# Minibinder substitutions against Rhizobium peptidyl-tRNA hydrolase

The target is peptidyl-tRNA hydrolase from Rhizobium sp. MHM7A.

Target sequence: MTRHPPSDIKMTIALIDSAALPQDLLDALDVIKRYIDPAVLSDGAIDGFKHRVPDPAVPEKKMWVLVRTDIKMPIEKGMPQAGHGVLVSWLRGLFQNPVVALGYLNEAQPKISVRIKKESDLHKAYRLCQEANLPSVIIKDAARTWFPEPTYTVVCVGPCLRSDLPKFVKDLQLLVTEKPKAAEAEADEKGGN

Starting binder sequence: MKMTKQETVLVKMFLSIAFLRAFKESIDNGPDEEIYEELVEDAKKFFEDNGYGEAFDAAMKEK

Every structure and outcome here is a computed view of the interface, not a laboratory measurement.

1. The first mutant changes binder alanine 55 to leucine, in helix 3. The starting design, our baseline, has no reliable docked position, so Ala55 has no known partners. The mutant is predicted to be on par with the baseline. Leu55 makes no consistent contact with the target, which may explain why its extra bulk adds nothing. The baseline stays.

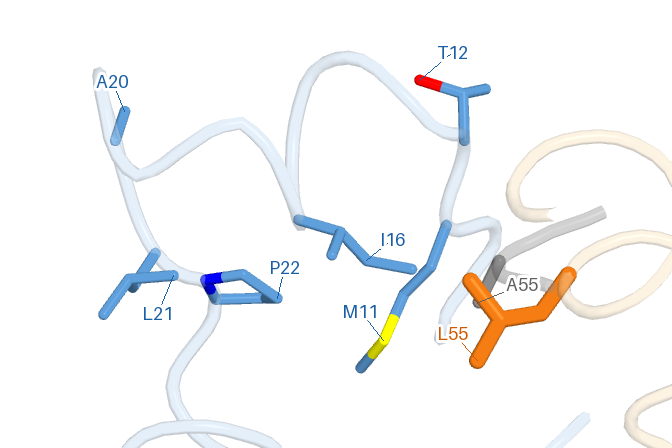
Binder alanine 55 to leucine near target Ile16, Leu21 and Pro22, with the old side chain gray, the new one orange and target residues blue. In every panel, a dashed line is a polar contact in that particular model; the text goes by what most predictions agree on, which may be fewer bonds.

2. This mutant changes methionine 3 to phenylalanine, in the N-terminal loop, and phenylalanine 46 to leucine, in helix 2. Neither old residue has contacts that can be trusted. The prediction is that the pair weakens binding. The mutant also fails to dock convincingly, leaving no structural explanation, and both substitutions are dropped.

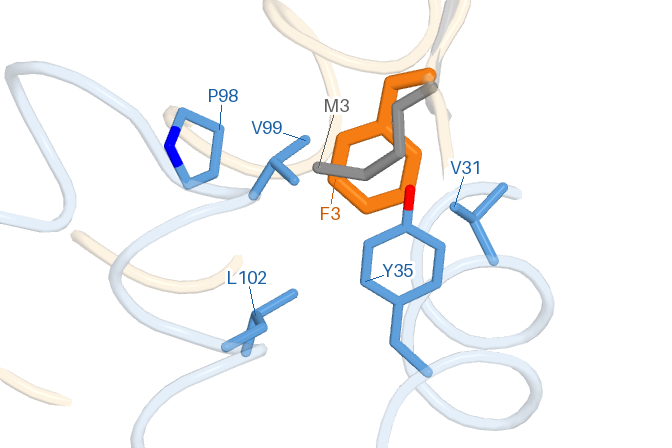
Binder methionine 3 to phenylalanine, with target Tyr35, Pro98, Val99 and Leu102.

3. Proline 31 to lysine replaces a rigid ring early in helix 2 with a flexible, positive side chain. The proline's partners are unknown in this baseline. In this binder, the substitution reduces predicted binding. The placement remains too uncertain for contacts to say why, and the proline is kept.

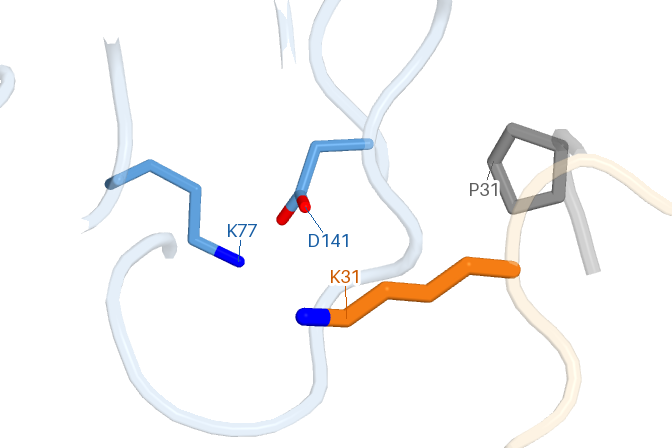
Binder proline 31 to lysine, with the old binder laid onto the new pose beside target Lys77 and Asp141.

4. Valine 11 to isoleucine adds one carbon to a branched side chain in helix 1, again with no dependable contacts beforehand. Following the substitution, modelled binding is enhanced. The binder now has a defined position, with Ile11 against target Val31, Ile32 and Leu102. The longer side chain probably reaches far enough into this hydrophobic patch to seat the helix. This mutant becomes the baseline.

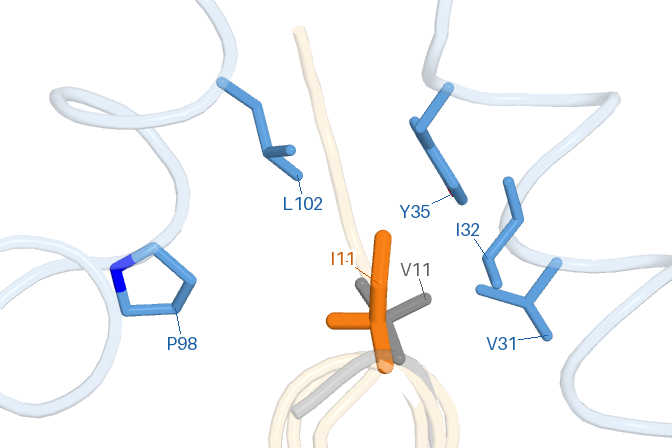
Binder valine 11 to isoleucine, with target Val31, Ile32, Tyr35 and Leu102.

5. Phenylalanine 14 to leucine alters a helix 1 residue that rests on target Ile16, Leu25, Ala28 and Ile32. The computed outcome is positive for binding. Leu14 keeps Ile16 and Ile32 and trades the others for target Leu29. Binder Met3 gains target Val99 and binder Tyr52 gains target Leu25, while binder Leu39 leaves target Arg92. Leucine may fit this aliphatic surface more easily than a plain phenyl ring does, and it enters the baseline.

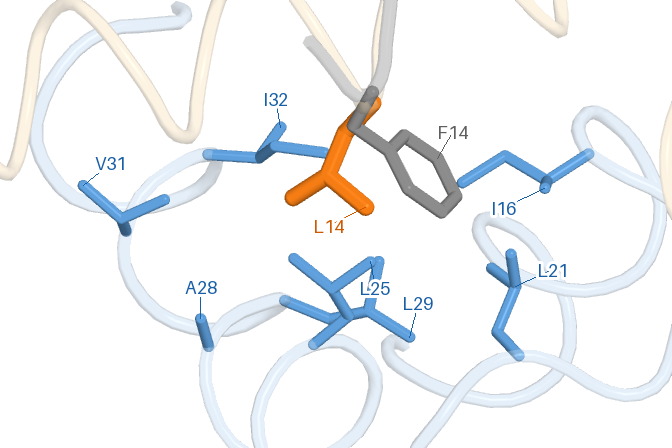
Binder phenylalanine 14 to leucine, with target Ile16, Leu25, Ala28, Leu29 and Ile32.

6. Phenylalanine 23 to isoleucine, further along helix 1, removes a ring that lies against target His84, Leu87 and Val88. Relative to the baseline, this weakens the predicted association. Ile23 holds Leu87 and Val88 but misses His84, and binder Asp32 loses its hydrogen bond to that histidine. The ring probably supplies reach and a flat face that isoleucine lacks. Phe23 stays.

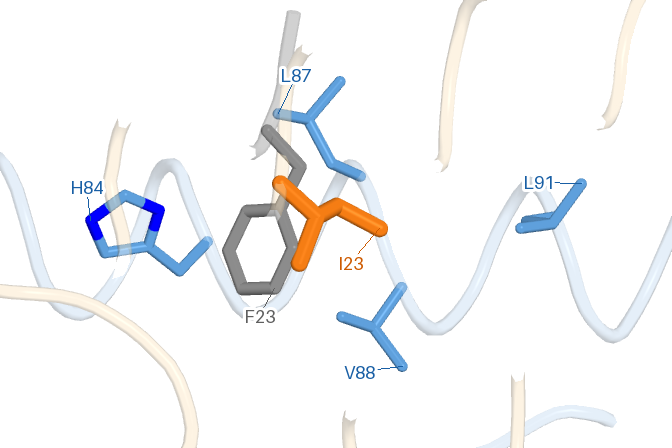
Binder phenylalanine 23 to isoleucine, with target His84, Leu87, Val88 and Leu91.

7. This mutant combines leucine 14 to phenylalanine with asparagine 29 to aspartate, in the loop after helix 1. Leu14 touches target Ile16, Leu29 and Ile32, while Asn29 only grazes target Gln81, Lys140, Asp141 and Ala142. The result is predicted to be a poorer binder than the baseline. Phe14 loses Ile16, and Asp29 just brushes target Ala142 and Arg144. Mutant 5 makes the phenylalanine a plausible cause, though the new charge could contribute. Neither is kept.

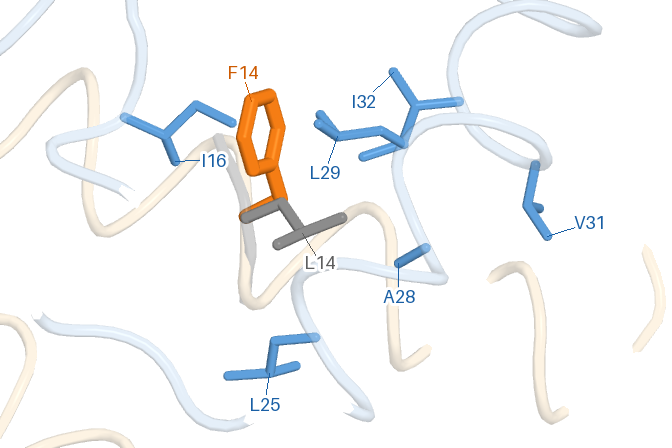
Binder leucine 14 to phenylalanine, with target Ile16, Leu29 and Ile32.

8. Here leucine 14 to phenylalanine is paired with proline 31 to alanine. Leu14 has the same partners as before, and Pro31 sits against target Lys140 and Ala142. Together the substitutions are expected to weaken binding. Phe14 exchanges target Ile16 for Ala28. Ala31 moves against target His84 and hydrogen bonds to it through its backbone, while binder Phe23 and Asp32 lose that histidine. Either disturbance could be responsible, and the baseline stands.

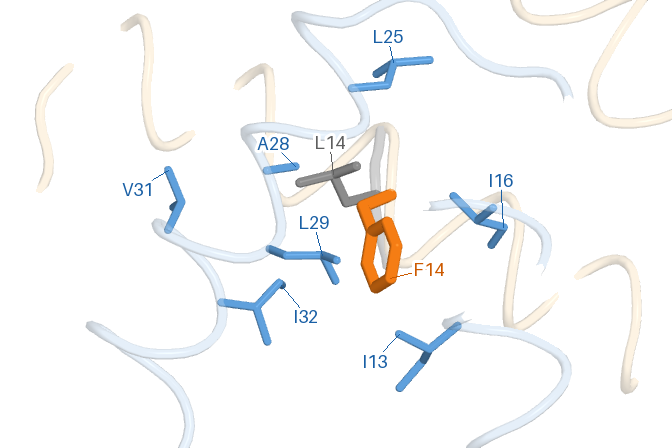
Binder leucine 14 to phenylalanine, with target Ile16, Ala28, Leu29 and Ile32.

9. Leucine 14 to phenylalanine now comes with leucine 15 to phenylalanine. In the baseline, Leu14 meets target Ile16, Leu29 and Ile32, and its neighbor meets target Ile36 and Leu94. The pair leaves predicted binding about the same. The binder shifts, with Phe14 adding target Ile13 and Phe15 adding target Ile32, Trp90 and Leu105. Binder Ser16 and Leu20 lose target Phe95 and Leu91, respectively, so gains and losses may cancel. Both leucines remain.

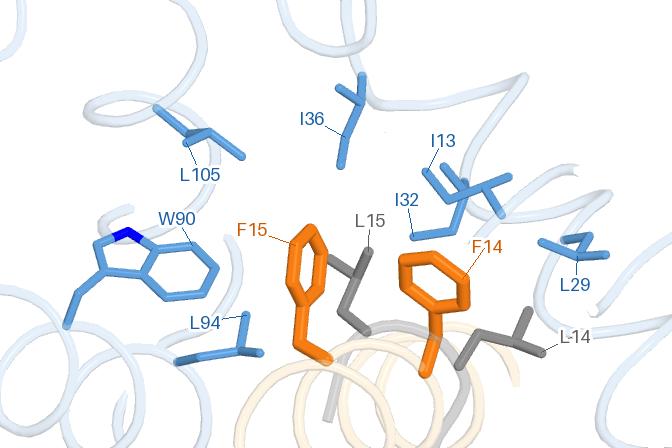
Binder leucines 14 and 15 to phenylalanine, with target Ile13, Ile32, Ile36, Trp90 and Leu94.

10. Proline 31 to alanine, this time alone, removes the ring that touches target Lys140 and Ala142. Following the substitution, modelled binding is essentially unaltered. Ala31 retains only Ala142, so the Lys140 contact seems dispensable. This suggests that the loss in mutant 8 comes from Phe14 or from the combination. The baseline keeps its proline.

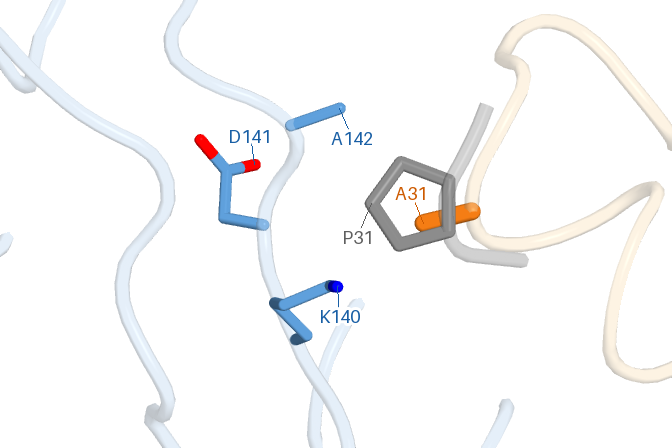
Binder proline 31 to alanine, with target Lys140, Asp141 and Ala142.

11. This mutant changes alanine 22 to glutamine, in helix 1, and glutamate 62 to leucine, in the C-terminal tail. Neither old residue touches the target consistently. The computed effect on binding is positive. Gln22 reaches target Asp8, Leu62 lies on target Leu15 and Ile16, and binder Ala18 gains target Ile9. Engaging the target's N-terminal stretch probably helps, although the credit cannot be divided between the substitutions. Both join the baseline.

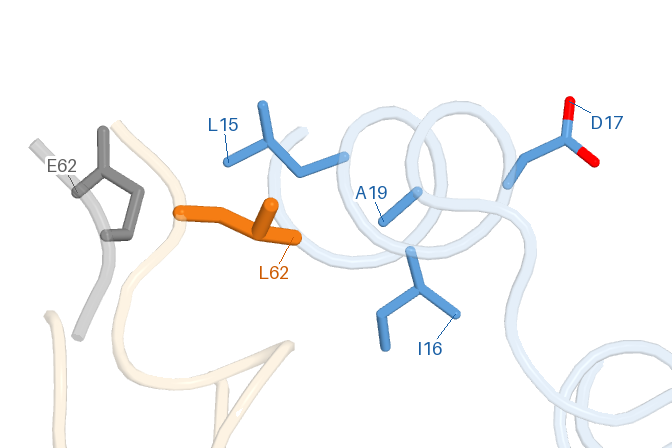
Binder glutamate 62 to leucine, with target Leu15, Ile16 and Asp17.

12. Glutamine 22 to glutamate is combined with lysine 63 to glutamine, at the binder's C-terminus. Gln22 rests against target Asp8, and Lys63 has only a glancing contact with target Leu15. Relative to the baseline, the predicted association is much weaker. Glu22 hydrogen bonds to the backbone of target Ile9 but brings a negative charge close to Asp8, while Gln63 stays peripheral. Repulsion is a likely cause, though the lost lysine charge is not tested separately. Both are discarded.

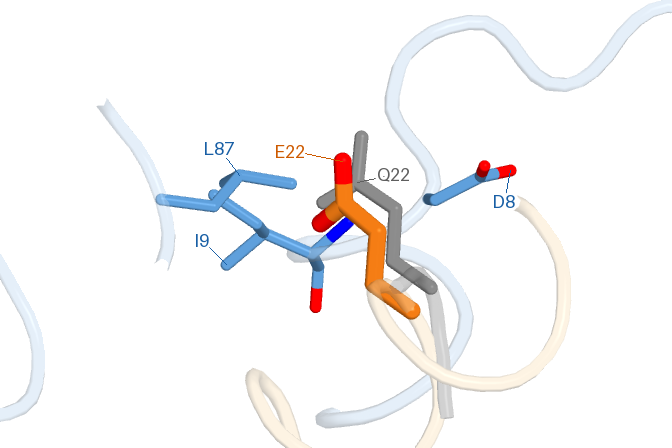
Binder glutamine 22 to glutamate, with target Asp8, Ile9 and Leu87.

13. This mutant changes lysine 2 to glutamine and leucine 14 to tyrosine. The backbone of Lys2 hydrogen bonds to target Tyr35, and Leu14 touches target Ile13 and Ile32 in the current baseline. The mutant is predicted to be a better binder. Gln2 keeps the backbone bond. Tyr14 spreads over target Leu15, Ile16, Leu25, Ala28, Leu29 and Ile32 and hydrogen bonds to the Ile16 backbone. A hydroxyl anchor could explain why this ring suits a site where phenylalanine does not help, but Gln2 may also contribute. Both are carried forward.

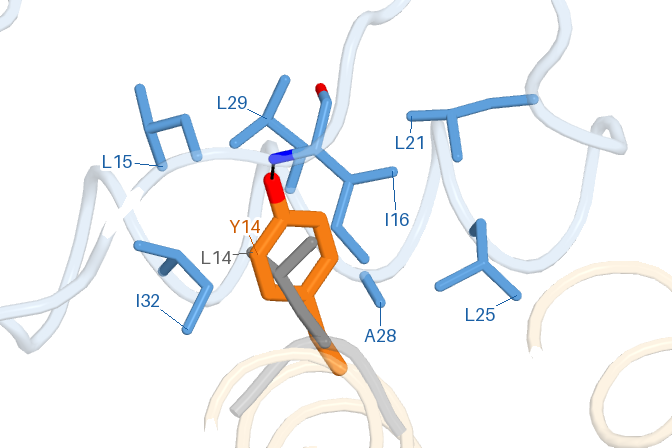
Binder leucine 14 to tyrosine, with target Leu15, Ile16, Leu25, Leu29 and Ile32.

14. Aspartate 32 to glutamate lengthens a helix 2 side chain that hydrogen bonds to target His84. The prediction is that this greatly weakens binding. Glu32 keeps the bond and also leans on the histidine, but binder Tyr14 loses its hydrogen bond to target Ile16, and binder Leu15 loses target Trp90. The extra methylene may push the binder out of register, although the local contacts alone do not explain so large a loss. Asp32 stays.

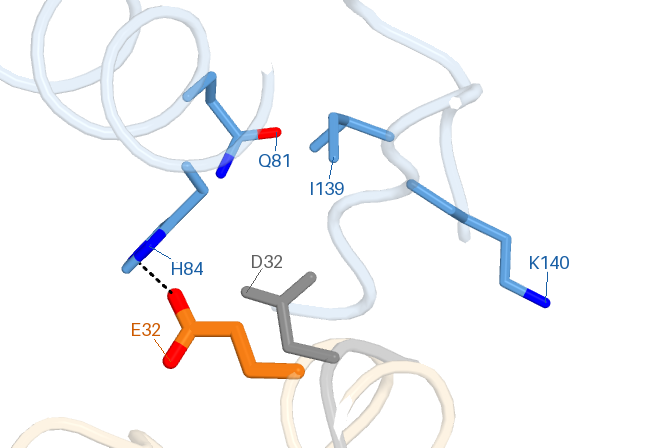
Binder aspartate 32 to glutamate, with target Gln81, His84, Ile139 and Lys140.

15. Tyrosine 14 to methionine and phenylalanine 19 to leucine replace two rings on helix 1. Tyr14 bridges target Leu15 and Ile16 to the helix carrying Leu25 and Ile32. Phe19 sits among target Met11, Thr12, Ile13, Leu87, Trp90, Leu91 and Leu105. The pair sharply reduces predicted binding. Met14 keeps the helix contacts but loses Leu15, Ile16 and the hydrogen bond, and Leu19 retains only Trp90. Both probably loosen the hold on the target's N-terminal stretch, in unknown proportions. Neither is kept.

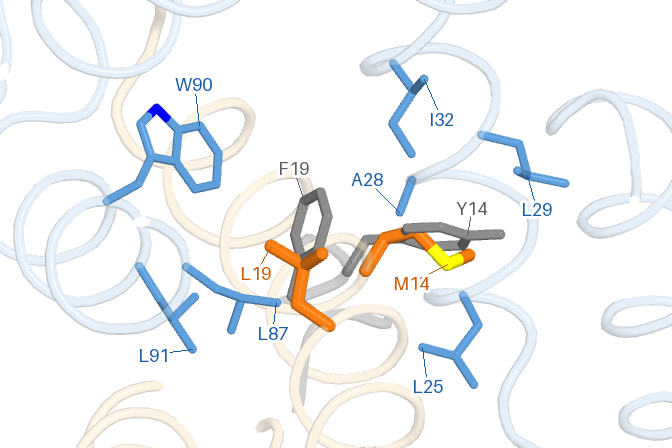
Binder tyrosine 14 to methionine and phenylalanine 19 to leucine, with target Leu25, Ile32, Leu87, Trp90 and Leu91.

The best design overall is mutant 13, which differs from the start at Gln2, Ile11, Tyr14, Gln22 and Leu62. It has a confidently modelled interface and is predicted to bind far better than the starting design.

Final binder sequence: MQMTKQETVLIKMYLSIAFLRQFKESIDNGPDEEIYEELVEDAKKFFEDNGYGEAFDAAMKLK

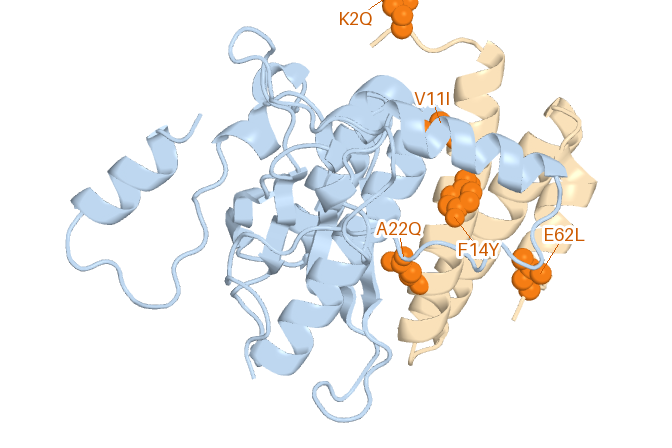
The whole final complex, with the target pale blue, the binder pale orange and side chains that differ from the start as orange spheres.

For this target, the predictions favor a largely hydrophobic interface carried by binder helix 1. Position 11 prefers isoleucine to valine against target Val31, Ile32 and Leu102. Position 14 does well with leucine, and the best design uses a tyrosine that both covers the aliphatic surface and bonds to the target's Ile16 backbone. Phenylalanine is favored at 23, against target His84, Leu87 and Val88, and probably at 19, around target Trp90.

At the edges, the predictions favor the short aspartate at 32 for target His84. They also support, as a pair, neutral glutamine at 22 beside the target's N-terminal backbone and leucine at 62. Position 31 accepts proline or alanine. They argue against glutamate at 32, a negative charge near target Asp8, phenylalanine alone at 14, isoleucine at 23, and removing the rings at 14 and 19 together.